# Case Study: A Minibinder on a Phage Head Decoration Protein

The target is a head decoration protein from an unclassified member of the Caudoviricetes, the tailed phages.

Target sequence: MATSYRQPVVLNTLSAAMGGNMSYESVLVTVTATMQDGSMLIAAGTEAAAADAATVTGIIDFPQFEVGDYQVGDVILVPVVIRDAVVNMGALHFSDAAYGTEALTALATAGVRLQSVTTSFTRN

Starting design, a 78-residue minibinder: DKAILKKYQRLAEEAAEEATPGSAPALNNFLFVLSIFKEAVETGKASADVTDQLRDALRDAYNEFRQVLEEDRRRHHH

Predicted starting complex, target first:
Amino acid sequence: MATSYRQPVVLNTLSAAMGGNMSYESVLVTVTATMQDGSMLIAAGTEAAAADAATVTGIIDFPQFEVGDYQVGDVILVPVVIRDAVVNMGALHFSDAAYGTEALTALATAGVRLQSVTTSFTRN
Amino acid sequence: DKAILKKYQRLAEEAAEEATPGSAPALNNFLFVLSIFKEAVETGKASADVTDQLRDALRDAYNEFRQVLEEDRRRHHH
Repeated sequence: MATSYRQPVVLNTLSAAMGGNMSYESVLVTVTATMQDGSMLIAAGTEAAAADAATVTGIIDFPQFEVGDYQVGDVILVPVVIRDAVVNMGALHFSDAAYGTEALTALATAGVRLQSVTTSFTRN
Repeated sequence: DKAILKKYQRLAEEAAEEATPGSAPALNNFLFVLSIFKEAVETGKASADVTDQLRDALRDAYNEFRQVLEEDRRRHHH
């Protein structure tokens, strides 16, 4: 376990009527130098840059992910949040710049809700 | 929402003066959420639902900063 201050990506999943974990998909991603837990994705498992904001489809939720454990270009299967979850705003990343409302709007269409937590996990 | 934005912008200025090294991550998170809420209010491009969620997240981020700041001050009181 790392001693760094890593923010949780998913704070809760919204599963009231459907039961189970409907929020996740296993997605093949191509590892990049900037990819991390909380990296936003576009289609085909590509890490999103700020220019891709309107087309964000999901968020990597893989707390054990360390980019140093892989080579850039490796294709791996990772858990991705795609809908009906509460996510931590501070944990979300583009590859190259800060995200804004455009990415959040795209995620909200999928039923992703927002909170912000900066310290080790707190219950909401 | 414009009044709420002005309120938190004023609180952000005060927070920058009060912050300690131990509270800096929470301050940075609060300022980050504030910047996104500002974009939502000023551009009008976010839906009302997203803007409402940002307002709630902003309140929670500020409250977390205050909590961390108070705890840090107690541990390092001189």

Every structure and every effect on binding described here was computed by a structure prediction model that scores interfaces; nothing was measured.

## The Ser116 loop, Leu114 and Met89

Trial 1 makes the substitution N29Y on the binder's helix 2, and it is inferior by the score to the starting design, which remains the running best. Asn29 hydrogen-bonds to the target's Ser116 and rests against its Thr118. The model does not place Tyr29 with confidence, so its new contacts cannot be read. A likely reason for the loss is that a bulky aromatic ring is a poor replacement for a small polar side chain here.

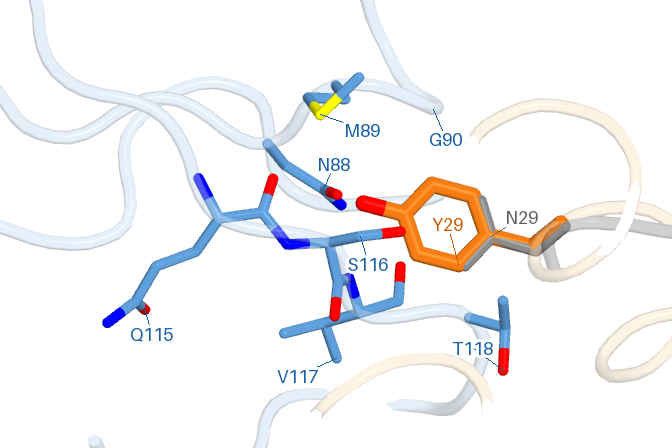
N29Y, with the old side chain in gray, the new one in orange and target residues including Ser116, Val117 and Thr118 in blue; the variant is laid onto the earlier design's pose. Only one of the repeated predictions is pictured each time, with dashes for its possible hydrogen bonds; the discussion ignores those that don't recur across predictions.

Trial 2 tests Q53R on helix 3, and the substitution is predicted to impair binding, so the running best is unchanged. Gln53 lies against the target's Arg113 and hydrogen-bonds to the backbone of Leu114. Arg53 has no reliable modelled position. Its positive charge would sit near that of Arg113, and the repulsion may contribute to the result.

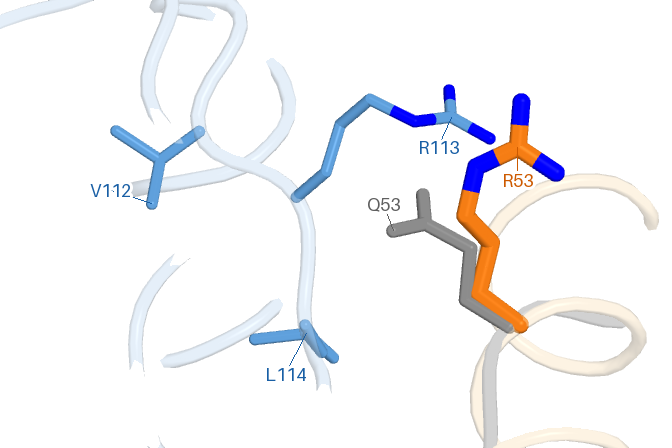
Q53R, laid onto the earlier design's pose, with target residues Val112, Arg113 and Leu114.

Trial 3 brings L54Y, one residue further along helix 3; its predicted effect is negative, and the running best stands. Leu54 makes nonpolar contact with the target's Met89. Tyr54 is not confidently placed, but its larger, partly polar side chain probably suits this greasy contact less well.

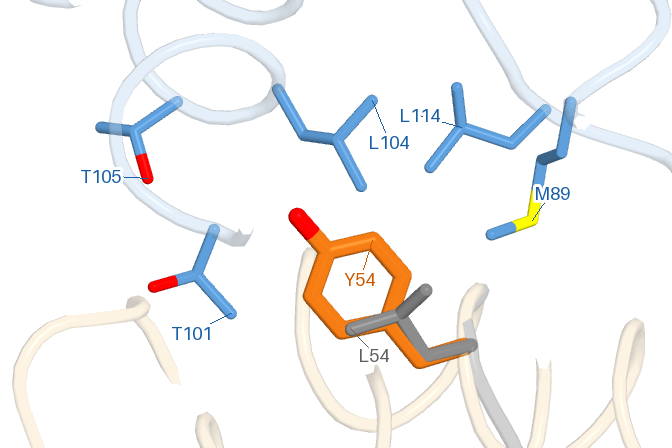
L54Y, laid onto the earlier design's pose, with target residues including Met89, Leu104 and Leu114.

Trial 4 makes A57I, also on helix 3, and is predicted to boost binding by a large margin, so Ile57 is carried forward in a new running best. Ala57 only grazes the target's Met89 and Ser116. Ile57 rests against Met89, Leu114 and Gln115, while elsewhere Glu39 gains contact with Gly100 and the backbone of Ser47 hydrogen-bonds to Thr105. The gain plausibly comes from a larger nonpolar side chain covering surface that alanine is too small to reach.

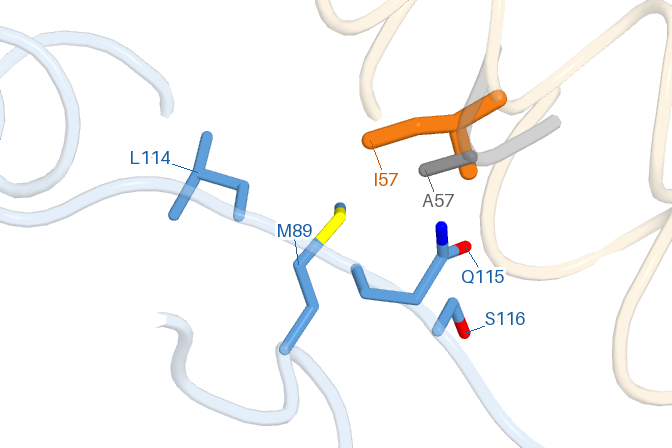
A57I, with target residues Met89, Leu114, Gln115 and Ser116.

## The Arg113 edge and the start of helix 2

Trial 5 places D49Y at the beginning of helix 3 and is far inferior by the score, leaving the running best in place. Asp49 forms a salt bridge with the target's Arg113. Tyr49 leans on Ala108 instead, and Gln53 loses its contact with Arg113. Loss of the negative charge opposite an arginine is the probable cause.

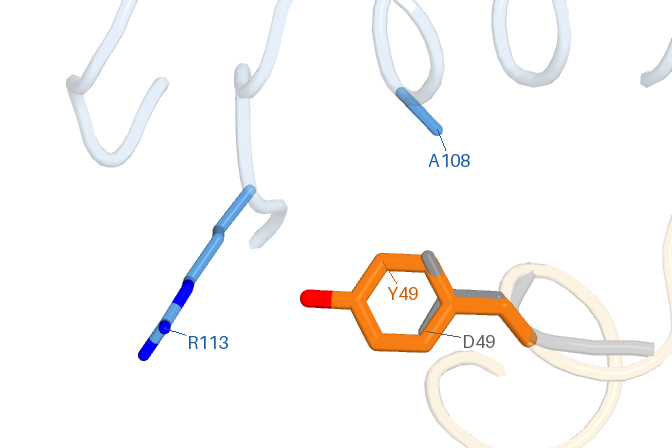
D49Y, with target residues Ala108 and Arg113.

Trial 6 introduces N28E on helix 2; it is expected to enhance affinity, and Glu28 joins Ile57 in the running best. Neither Asn28 nor Glu28 has a steady contact with the target, so the contacts do not explain the improvement.

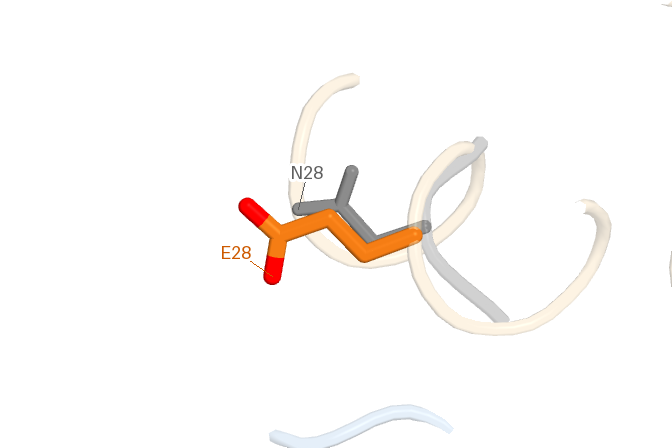
N28E, where no target residue is close enough to be drawn.

Trial 7 returns to helix 3 with Q53N, which is predicted to diminish binding greatly, and the running best is kept. Asn53 retains the hydrogen bond to the backbone of Leu114 but loses the contacts with the side chains of Arg113 and Leu114. Ile57 regains contact with Met89, without rescuing the score. Asparagine is shorter than glutamine, and it may simply cover too little of the target.

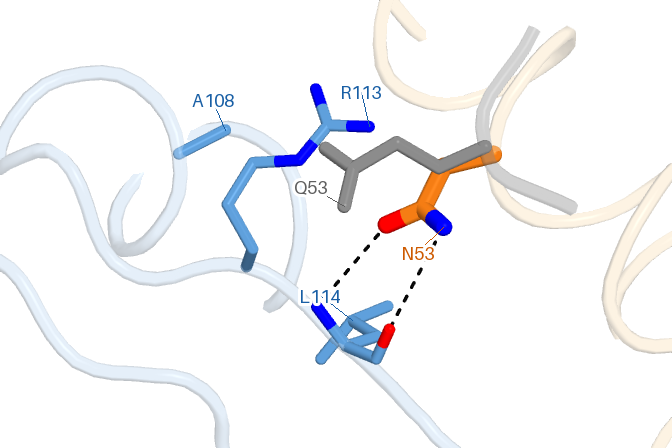
Q53N, with target residues Ala108, Arg113 and Leu114.

Trial 8 substitutes D49E, and its predicted effect is strongly negative; Asp49 therefore stays in the running best. The charge is preserved, yet the salt bridge to Arg113 is gone, and Glu49 only brushes Ala108 and Arg113. Ile57 again gains contact with Met89. The longer side chain of glutamate seems to fit this position less well than that of aspartate.

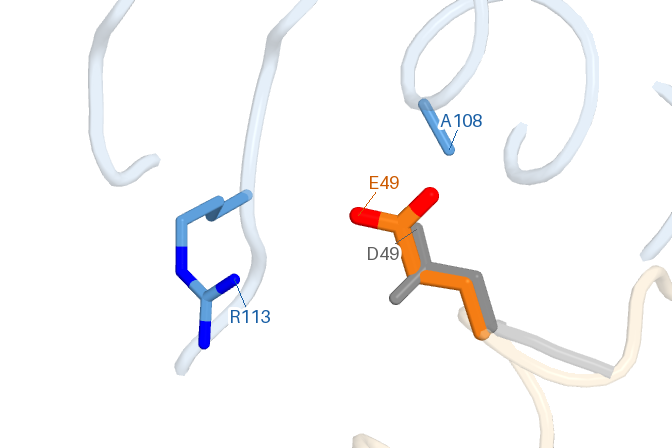
D49E, with target residues Ala108 and Arg113.

## The Ser116 loop and the Thr101 region

Trial 9 puts N29L on helix 2 and is expected to reduce affinity sharply, so the running best does not change. Asn29 now touches both Ser116 and Thr118 and still hydrogen-bonds to Ser116. Leu29 has no confident placement, but a purely nonpolar side chain cannot make that hydrogen bond.

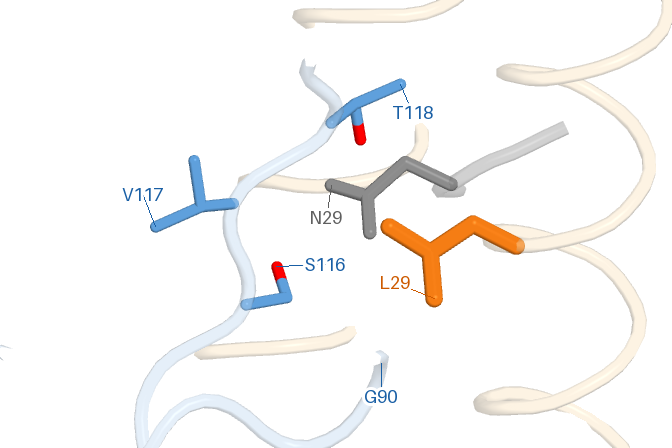
N29L, with target residues Gly90, Ser116, Val117 and Thr118.

Trial 10 tries N29H at the same position, and it too is inferior by the score; Asn29 is retained. His29 keeps the hydrogen bond to Ser116 and the contacts with Ser116 and Thr118, then adds contact with Val117 and a hydrogen bond to its backbone. On contacts alone it looks richer, so they do not account for the result.

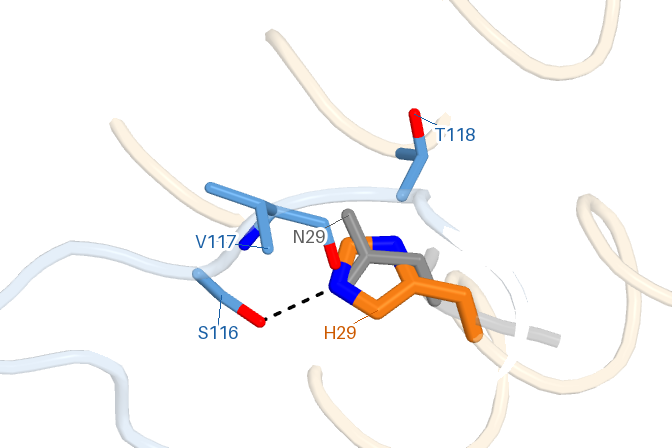
N29H, with target residues Ser116, Val117 and Thr118.

Trial 11 makes E39W, further along helix 2, and is predicted to impair binding severely, leaving the running best as it was. Glu39 lies against the target's Gly100 and Thr101 and hydrogen-bonds to both the side chain and the backbone of Thr101. Trp39 cannot be placed with confidence. Exchanging a charged hydrogen-bonding group for a large aromatic one probably forfeits much of this polar pairing.

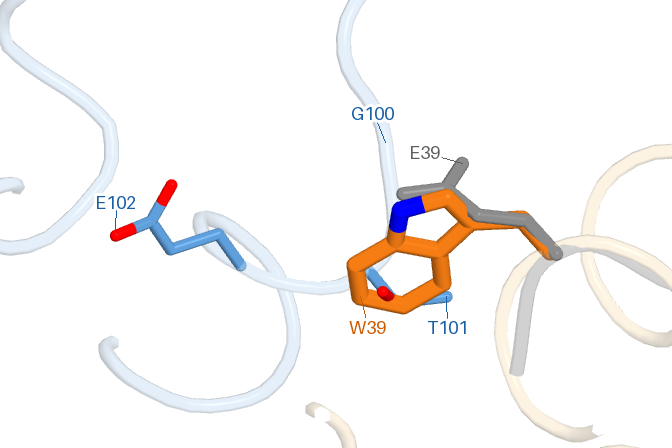
E39W, laid onto the earlier design's pose, with target residues Gly100, Thr101 and Glu102.

Trial 12 changes the loop before helix 3 with A46N; the predicted effect is negative and large, so Ala46 remains. Ala46 sits snugly against the target's Thr101, whereas Asn46 makes only marginal contact with Thr101 and Thr105. The larger, polar side chain may be harder to accommodate where a small methyl group fits.

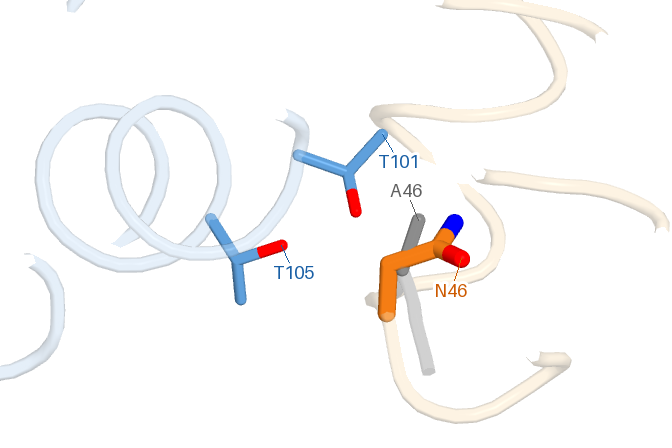
A46N, with target residues Thr101 and Thr105.

## From Leu114 to Thr118, and back to Thr105

Trial 13 brings Q53L to helix 3 and is far inferior by the score to the running best, which keeps Gln53. Leu53 still touches Leu114 but loses the hydrogen bond to its backbone and the contact with Arg113. The salt bridge between Asp49 and Arg113 disappears as well. Leucine has no polar group with which to replace the lost bond, a likely part of the cost.

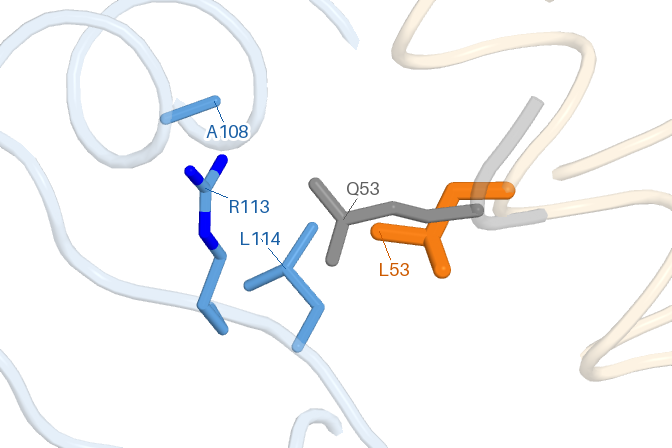
Q53L, with target residues Ala108, Arg113 and Leu114.

Trial 14 tests N29F on helix 2, and binding is predicted to weaken greatly; the running best stands. Phe29 touches Gly90 and Ser116 but gives up the hydrogen bond to Ser116 and the contact with Thr118. Around it, Val33 and Ile57 gain contact with Met89 and Ile36 with Gly100, while Phe32 loses Met89 and Gly90 and Glu39 loses Gly100. The loss of polarity at position 29 is one plausible cause, alongside this wider rearrangement.

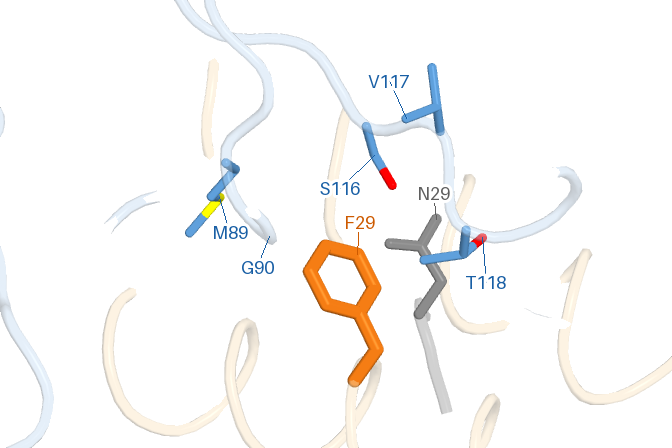
N29F, with target residues Met89, Gly90, Ser116, Val117 and Thr118.

Trial 15 substitutes S47Q in the loop before helix 3, and it is predicted to diminish binding by a wide margin, so Ser47 stays. The backbone hydrogen bond to Thr105 survives, and the Gln47 side chain adds contact with that residue. Ile57 also gains Met89. Elsewhere, however, Asn29 loses contact with Ser116, Asp49 its salt bridge with Arg113, and Glu64 its hydrogen bond to Thr118. The bulkier side chain may disturb the fit beyond its own position.

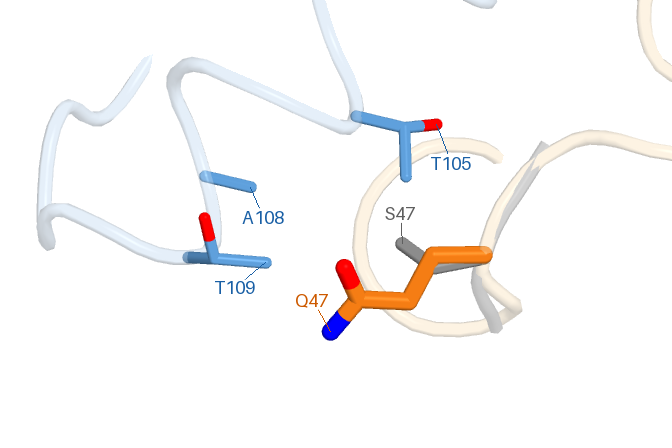
S47Q, with target residues Thr105, Ala108 and Thr109.

Trial 16 makes E64Y toward the far end of helix 3; it is expected to reduce affinity strongly, and Glu64 is kept. Glu64 hydrogen-bonds to the target's Thr118, while Tyr64 merely rests against it. Ile57 gains Met89, but Asn29 loses contact with Ser116. Replacing a charged, polar partner with an aromatic ring probably costs more than the added contact returns.

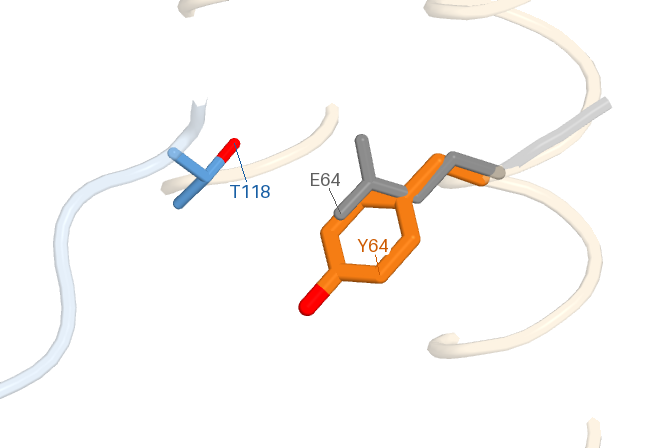
E64Y, with target residue Thr118.

## Helix 2 over Met89 and Tyr99

Trial 17 introduces F32Y and is inferior by the score, so Phe32 remains in the running best. Phe32 covers the target's Met89 and Gly90. Tyr32 keeps both contacts and adds hydrogen bonds to the backbone of Met89 and to Tyr99. The listed contacts therefore give no reason for the decline.

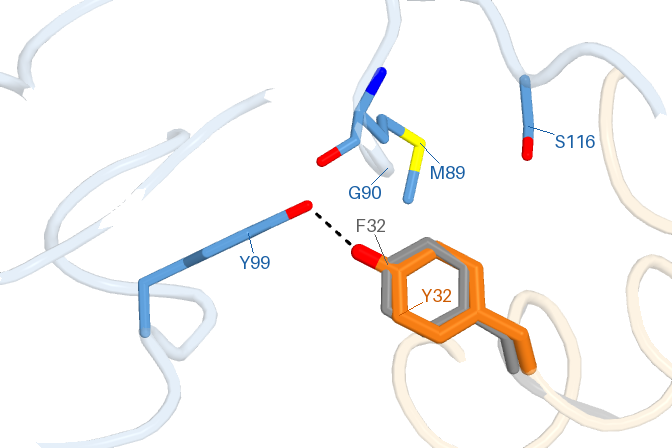
F32Y, with target residues Met89, Gly90, Tyr99 and Ser116.

Trial 18 places I36F one turn further along the helix, and it is predicted to improve binding, so Phe36 enters the running best. Ile36 touches the target's Met89 and Tyr99. Phe36 holds both and extends to Gly100, Thr101 and Leu104. Its larger aromatic side chain probably buries more of this mostly nonpolar patch.

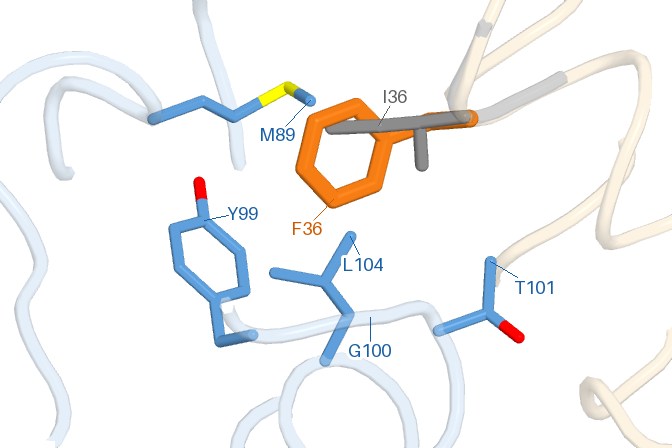
I36F, with target residues Met89, Tyr99, Gly100, Thr101 and Leu104.

## What this target wants from a binder

The design from trial 18 is the overall best. It carries A57I/N28E/I36F and is predicted to bind far better than the starting design.

Final design: DKAILKKYQRLAEEAAEEATPGSAPALENFLFVLSFFKEAVETGKASADVTDQLRDILRDAYNEFRQVLEEDRRRHHH

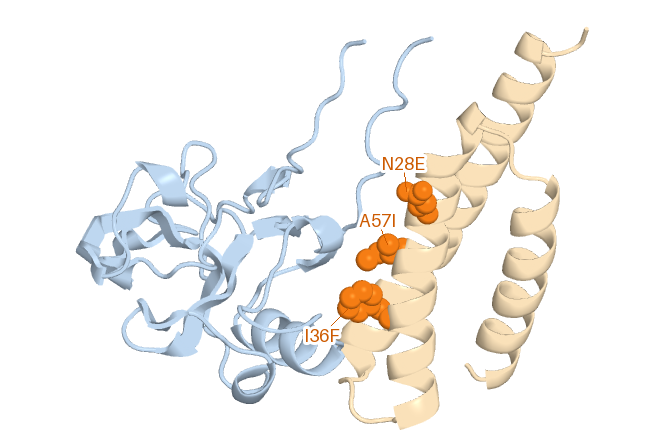
The whole final complex, with the target in pale blue, the binder in pale orange and the side chains that differ from the start as orange spheres.

The predictions favor nonpolar side chains over the target's Met89, Tyr99, Leu104 and Leu114. Phenylalanine does well at position 36 and isoleucine at 57, where alanine leaves surface uncovered. Phe32 and Leu54 are best left alone: tyrosine scores worse at each, even though at 32 it gains hydrogen bonds.

Around this patch, the predictions favor precise polar partners. Asp49 suits Arg113, and neither tyrosine nor the equally charged glutamate replaces it. Gln53 combines side-chain contact with a hydrogen bond to the backbone of Leu114; asparagine and leucine each keep only part of that, and arginine also fares worse. Asn29 serves the Ser116 loop better than tyrosine, leucine, histidine or phenylalanine, although the histidine result shows that matching the hydrogen bond is not enough. Glu39 at Thr101 and Glu64 at Thr118 both outscore the aromatic residues tried in their place.

In the loop before helix 3, small residues are favored: Ala46 against Thr101, and Ser47, whose backbone bonds to Thr105. Glu28 also helps by the score, for reasons the contacts do not reveal.

What to avoid, on these predictions, is bulk in the tight loop, aromatic rings in place of the polar anchors, and the assumption that more contacts always mean a better predicted binder.